# Substitutions in an antibody Fv against a y4mF-family transcriptional regulator

The Fv covers a surface of short helices and connecting loops on a y4mF-family transcriptional regulator from Eubacteriales. The surface is largely charged and polar, with a few hydrophobic side chains among them.

Target sequence: MLASVKNDKVKIGDNLRIVREEKSLTQEKLAEKMDVDRQTVYRMEKGNYSMETFLVATLVLKVNLQDLLPKRYVHIEAEKSESQVDNICNEIRQMPEQDQAFVVGAMQNAKEYLEFTKKQKH

Starting Fv: VH: QVQLQESGAELVRPGASVKLSCKASGYTFNLYYMNWVKQRPGQGLEWIGNIDPGNGDTNYNQKFKDKATLTVDKSSNTAYIQLSSPTSEDSAVYYCTRDTVKNSYWGQGTTLTVSA VL: DIQLTQSPALMSASPGEKVTMTCSASSSVSNIYWYQQKPRSSPKPWIYLSSKLASGVPARFSGSGSGTSYSLTISSMEAEDAATYYCQQDYDEPLTFGGGTKLELK

Predicted structure:
Amino acid sequence: MLASVKNDKVKIGDNLRIVREEKSLTQEKLAEKMDVDRQTVYRMEKGNYSMETFLVATLVLKVNLQDLLPKRYVHIEAEKSESQVDNICNEIRQMPEQDQAFVVGAMQNAKEYLEFTKKQKH
Amino acid sequence: QVQLQESGAELVRPGASVKLSCKASGYTFNLYYMNWVKQRPGQGLEWIGNIDPGNGDTNYNQKFKDKATLTVDKSSNTAYIQLSSPTSEDSAVYYCTRDTVKNSYWGQGTTLTVSA
Amino acid sequence: DIQLTQSPALMSASPGEKVTMTCSASSSVSNIYWYQQKPRSSPKPWIYLSSKLASGVPARFSGSGSGTSYSLTISSMEAEDAATYYCQQDYDEPLTFGGGTKLELK
Repeated sequence: MLASVKNDKVKIGDNLRIVREEKSLTQEKLAEKMDVDRQTVYRMEKGNYSMETFLVATLVLKVNLQDLLPKRYVHIEAEKSESQVDNICNEIRQMPEQDQAFVVGAMQNAKEYLEFTKKQKH
Repeated sequence: QVQLQESGAELVRPGASVKLSCKASGYTFNLYYMNWVKQRPGQGLEWIGNIDPGNGDTNYNQKFKDKATLTVDKSSNTAYIQLSSPTSEDSAVYYCTRDTVKNSYWGQGTTLTVSA
Repeated sequence: DIQLTQSPALMSASPGEKVTMTCSASSSVSNIYWYQQKPRSSPKPWIYLSSKLASGVPARFSGSGSGTSYSLTISSMEAEDAATYYCQQDYDEPLTFGGGTKLELK
């Protein structure tokens, strides 16, 4: 059991490296933001880190903890997503910003129309 | 405030093992590597190695691998360097350092004199 | 091992002169750190990430360079700047320092 957890720490470290690279940060720049040395970031990305170092990294990188964890620690059921509104919001969040603005505008127009029709009953 | 307080000067005979200490305060000891640096009179600085106080892992400059042993005592926030079989070439000032990218904190240095 | 070569080993400058010293790496590094050391004192961090001034360092100091070639510059020498300056790399183990440049007041 402990050996498999050590493998998970390595995977989490690699996921941190991927996030750092996606944000176009060097190890040195991330270390500067975390107020540690570069070796600390290097070894963290190889799976050798304290909980404190890990948490500081997630705060600096602004990444959700569940996005770093191996799948076996993430317990999310497909059936738990019952709201169409939640699903649509998640889809909108995945869109490019230009498309998000368009969809939000369309939703606002629809809302205004519905408010208008309610007032016509009087 | 970060402070590294090193042990006092040592005078030893050749071959008499010696252990120097560095007491850290003002920061979380286990989160940062502790480095050791040697400076001989009139010469430059040499990195000896470092130690991760959280798990005891060490990394040595190969030049010092058979000379120096780095340890820590987490309960007292103290790092140690032990020099085996000292010779006159080991006479130097020994510094402990705790580095980040922005900040480098150095102890005041411990002078070791190895005298026949 | 990455060797750092500092030039010159010894130099003098009069007050007001521009001072430039160099640090050459035997292979490419990502950054260089600079330290100032005065007699009977531990080294003080001076420049980090090649070009950023450590806390309390006067603005007349600057650092530049990339790859294998780095420099420290004092725009106008002052008496208090007389010291030995060391460069250091942390790109690869063992961490290494340059041999130092001793700067004297003329």

Antibody residues are labelled heavy or light and numbered sequentially along each chain; all other residues belong to the target. Each mutant is made from, and compared with, the working design, which is the best so far. All structures and outcomes are model predictions, and none has been checked by experiment.

## 1. Light L49H

With light L49H, computed binding goes down. Light Leu49, in CDR-L2, rests against Glu28, whereas the histidine mutant cannot be placed reliably on the target. Leucine may suit the aliphatic stem of the glutamate better than a polar ring does, but this remains uncertain.

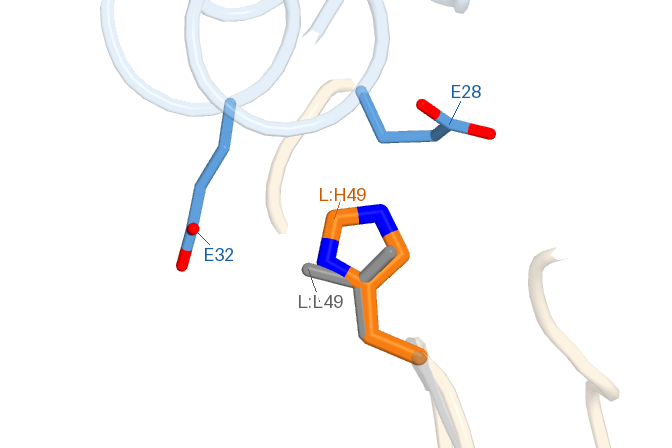
Light L49H, overlaid on the earlier pose, near Glu28 and Glu32, with the old side chain gray, the new one orange and target residues blue. Throughout, dashed lines are the polar contacts of just the one model drawn; the discussion ignores those that don't recur across predictions.

## 2. Heavy D99N

Heavy D99N gives a better predicted binder and becomes the working design. In CDR-H3, heavy Asp99 only grazes Asp37, and asparagine is similarly peripheral to Val36 and Asp37. The likely benefit is the removal of a negative charge beside an acidic loop, with little change in shape.

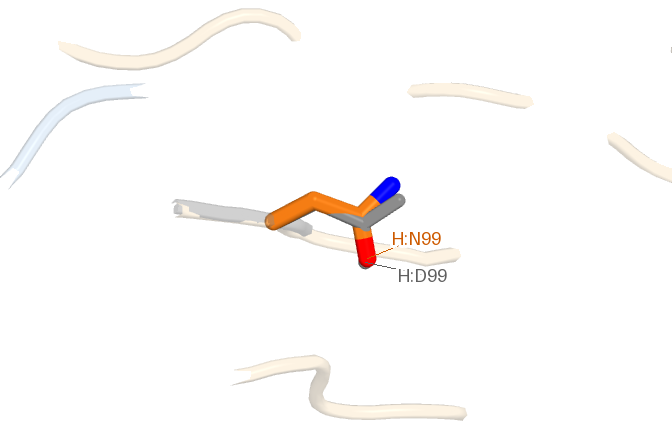
Heavy D99N, with no target residue near enough to be drawn.

## 3. Light D90G

The predicted effect of light D90G is negative. Light Asp90, in CDR-L3, hydrogen-bonds through its backbone to Arg38 and Gln39, and glycine keeps only the Arg38 bond. New hydrogen bonds elsewhere, including heavy Tyr33 to Arg43, do not compensate. Glycine may loosen the loop, and it removes an acid near Arg38.

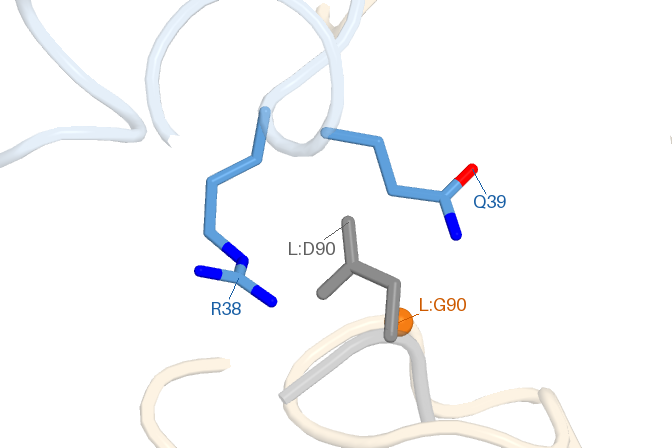
Light D90G beside Arg38 and Gln39.

## 4. Heavy T100I

Heavy T100I is far inferior by the score. Heavy Thr100 lies against Asp35 and Val36, and with isoleucine no dependable pose emerges. A larger side chain with no hydroxyl plausibly fits poorly against this acidic loop.

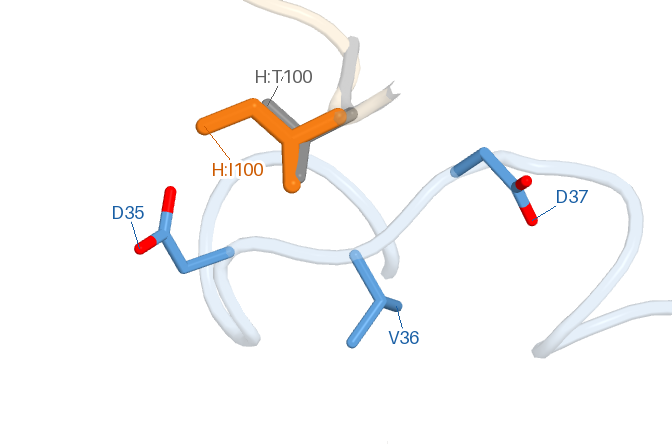
Heavy T100I with Asp35, Val36 and Asp37.

## 5. Heavy N55W

Heavy N55W makes a poorer predicted binder. In CDR-H2, heavy Asn55 hydrogen-bonds to Asn48, while tryptophan spreads over Lys9, Asn48 and Tyr49. Heavy Asp57 also loses its bond to Asn48, which suggests that the broader contact does not repay the lost polar pairing.

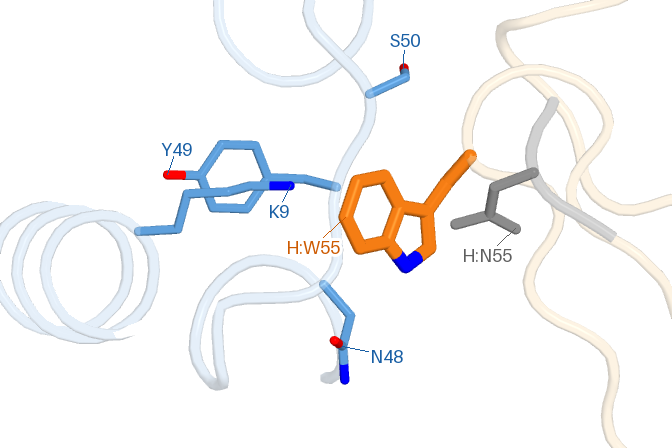
Heavy N55W among Lys9, Asn48, Tyr49 and Ser50.

## 6. Heavy L31S

Computed binding falls with heavy L31S. Heavy Leu31, in CDR-H1, sits against Glu52, which serine scarcely reaches. The position appears to need more nonpolar bulk than serine supplies.

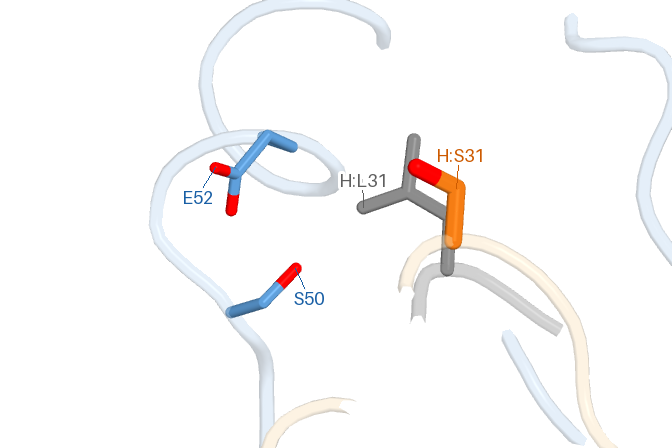
Heavy L31S near Ser50 and Glu52.

## 7. Heavy N59S

Heavy N59S leaves predicted binding essentially unchanged and is not retained. The shorter serine gives up the hydrogen bond from heavy Asn59, in CDR-H2, to Arg43. Heavy Asn50 gains bonds to Arg43 and Gln39, so a neighbor can apparently take over this role.

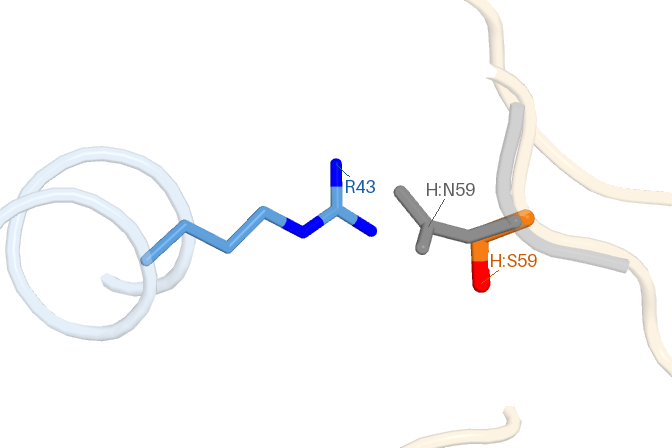
Heavy N59S next to Arg43.

## 8. Heavy T100G/light L95P

The pair heavy T100G/light L95P has a negative predicted effect. Glycine reduces the close fit of heavy Thr100 against Asp35 and Val36 to a glancing contact, and proline loses the faint contact of light Leu95, in CDR-L3, with Gln39. Heavy Leu31 gains contact with Thr53 and Val56, but not to any net benefit. Neither substitution can be blamed alone.

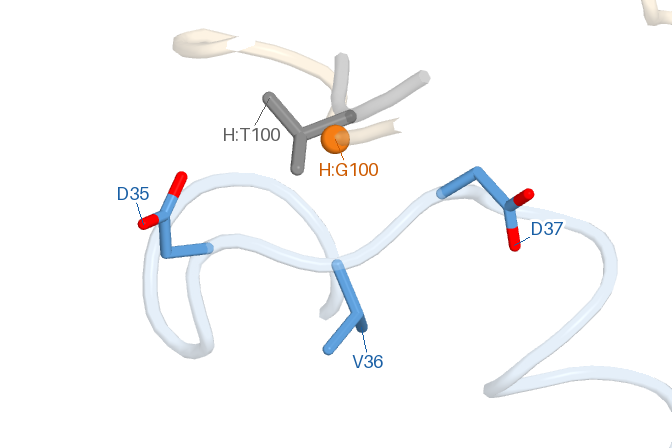
The heavy T100G substitution with Asp35, Val36 and Asp37.

## 9. Heavy Y32H

Heavy Y32H is a much better predicted binder and is carried forward. Like tyrosine, histidine at this CDR-H1 position lies against Val36, and it adds a hydrogen bond to the Asp35 backbone. Heavy Leu31 now reaches Val36, and heavy Asn30 hydrogen-bonds to Glu52, although light Lys52 loses its salt bridge with Glu32. The smaller ring may let the whole loop settle more closely onto the target.

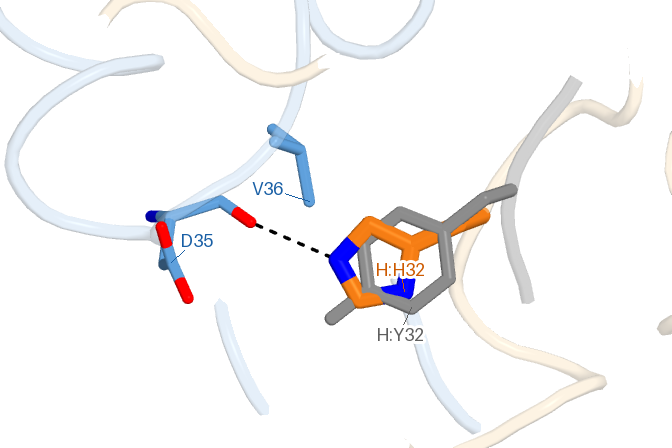
Heavy Y32H against Asp35 and Val36.

## 10. Heavy Y33Q

The predicted effect of heavy Y33Q is neutral, so tyrosine stays. Its CDR-H1 ring lies against Thr40 and Arg43, whereas glutamine hydrogen-bonds to both and to Asp37. Heavy Asn59 meanwhile loses its bond to Arg43. Aromatic packing and polar bonding seem about equally suitable here.

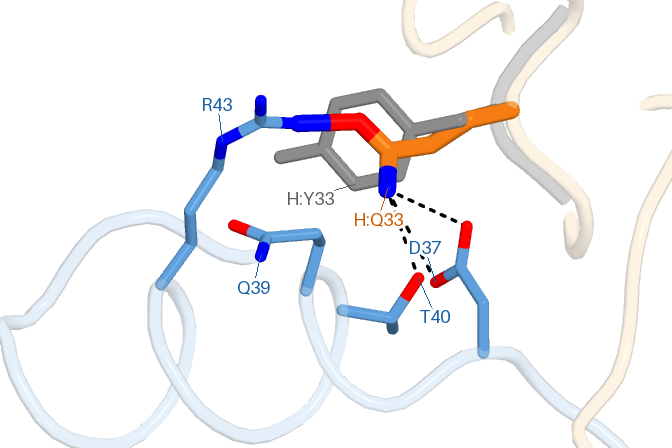
Heavy Y33Q with Asp37, Gln39, Thr40 and Arg43.

## 11. Heavy N99R

With heavy N99R, computed binding holds about level, and asparagine is kept. Arginine turns a marginal contact into a salt bridge with Asp37, perhaps at an offsetting cost in desolvation and flexibility. Avoiding a negative charge here seems to matter more than supplying a positive one.

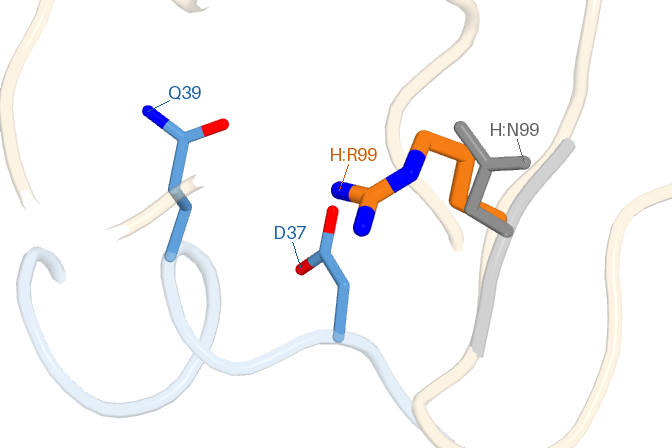
Heavy N99R near Asp37 and Gln39.

## 12. Heavy T28Y/light E93L

Heavy T28Y/light E93L is superior by the score, and both substitutions enter the working design. Heavy Thr28 has no lasting target contact, but tyrosine extends CDR-H1 onto Glu52. In CDR-L3, leucine keeps the contact of light Glu93 with Gln39 and gives up its salt bridge with Arg43, which gains a hydrogen bond from heavy Tyr33. The added packing may help, but neither substitution is tested alone.

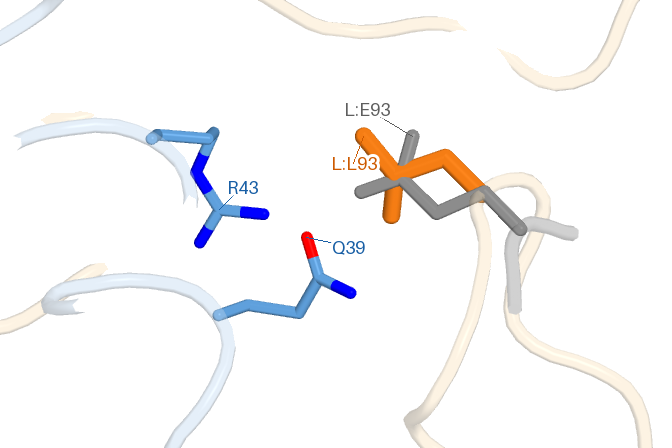
The light E93L substitution beside Gln39 and Arg43.

## 13. Heavy L31F

Heavy L31F lowers computed binding. Phenylalanine meets the same residues as leucine: Val36, Glu52, Thr53 and Val56. However, heavy Asn30 loses its hold on Glu52, and heavy Asn55 its contact with Ser50. The larger, rigid ring probably displaces its neighbors.

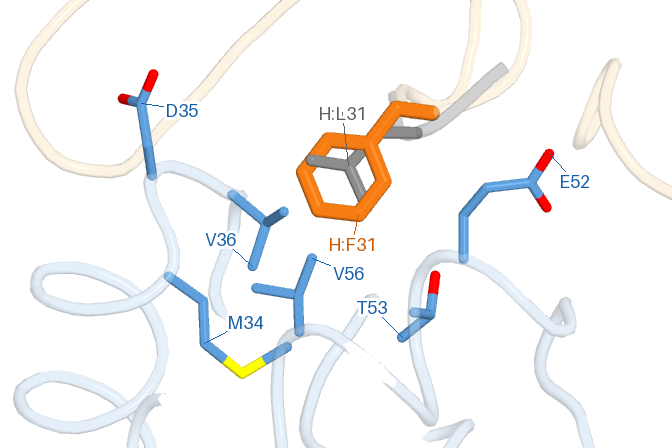
Heavy L31F among Met34, Asp35, Val36, Glu52, Thr53 and Val56.

## 14. Heavy N99W/light D90T

For heavy N99W/light D90T, the predicted effect is strongly negative. Tryptophan, like asparagine, only skims Val36 and Asp37. Threonine preserves the backbone hydrogen bonds to Arg38 and Gln39 but loses the salt bridge that light Asp90 now makes with Arg38. That loss fits the earlier glycine result, although the bulk of tryptophan within CDR-H3 could also be responsible.

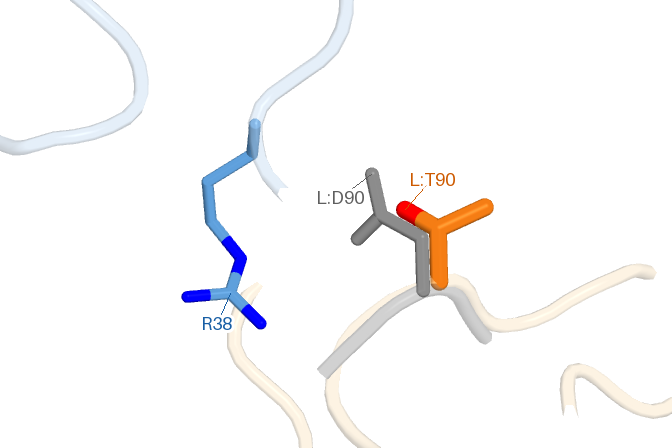
The light D90T substitution beside Arg38.

## 15. Heavy L31P

Heavy L31P yields a much poorer predicted binder. Proline keeps contact with Glu52 but abandons Val36, Thr53 and Val56, and heavy His32 also comes away from Val36. Proline probably both underfills the site and distorts CDR-H1.

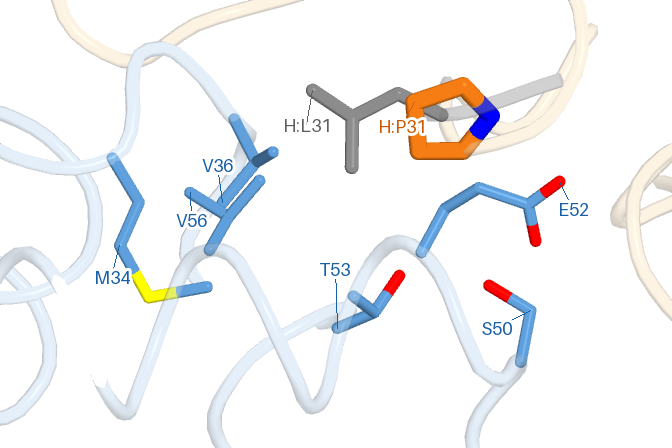
Heavy L31P with Met34, Val36, Ser50, Glu52, Thr53 and Val56.

## Final design

The best design carries heavy T28Y/Y32H/D99N and light E93L. It is far superior to the starting Fv by the score, and its interface is modelled with confidence.

Final Fv: VH: QVQLQESGAELVRPGASVKLSCKASGYYFNLHYMNWVKQRPGQGLEWIGNIDPGNGDTNYNQKFKDKATLTVDKSSNTAYIQLSSPTSEDSAVYYCTRNTVKNSYWGQGTTLTVSA VL: DIQLTQSPALMSASPGEKVTMTCSASSSVSNIYWYQQKPRSSPKPWIYLSSKLASGVPARFSGSGSGTSYSLTISSMEAEDAATYYCQQDYDLPLTFGGGTKLELK

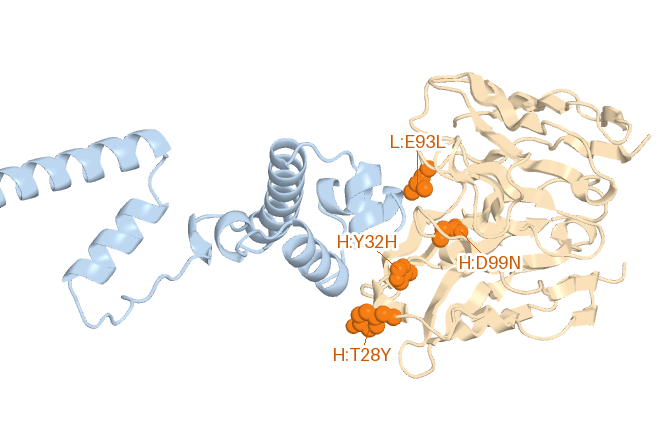
The final complex, with the target pale blue, the Fv pale orange and the substituted side chains as orange spheres.

## What the predictions favor on this target

CDR-H1 covers the patch formed by Val36, Glu52, Thr53 and Val56. The predictions favor a medium aliphatic side chain at heavy 31, where leucine outperforms serine, phenylalanine and proline, and histidine over tyrosine at heavy 32. Heavy Asn30 and Tyr28 also engage Glu52, though the benefit of Tyr28 is seen only alongside light Leu93.

Along the acidic loop from Asp35 to Asp37, the preference is for small, polar threonine at heavy 100 and for asparagine or arginine over aspartate at heavy 99. Heavy Val101 pairs backbone to backbone with Val36 and heavy Lys102 forms a salt bridge with Glu32, but neither position is varied.

Elsewhere, the models favor leucine at light 49 against Glu28, aspartate at light 90 beside Arg38, and polar asparagine at heavy 55. The Arg43 region is more tolerant, accepting glutamine at heavy 33 or serine at heavy 59.

The main things to avoid are a negative charge at heavy 99, isoleucine at heavy 100, glycine at light 90, proline at heavy 31, and large rings at heavy 31 or 55. An extra hydrogen bond or salt bridge does not by itself ensure better predicted binding.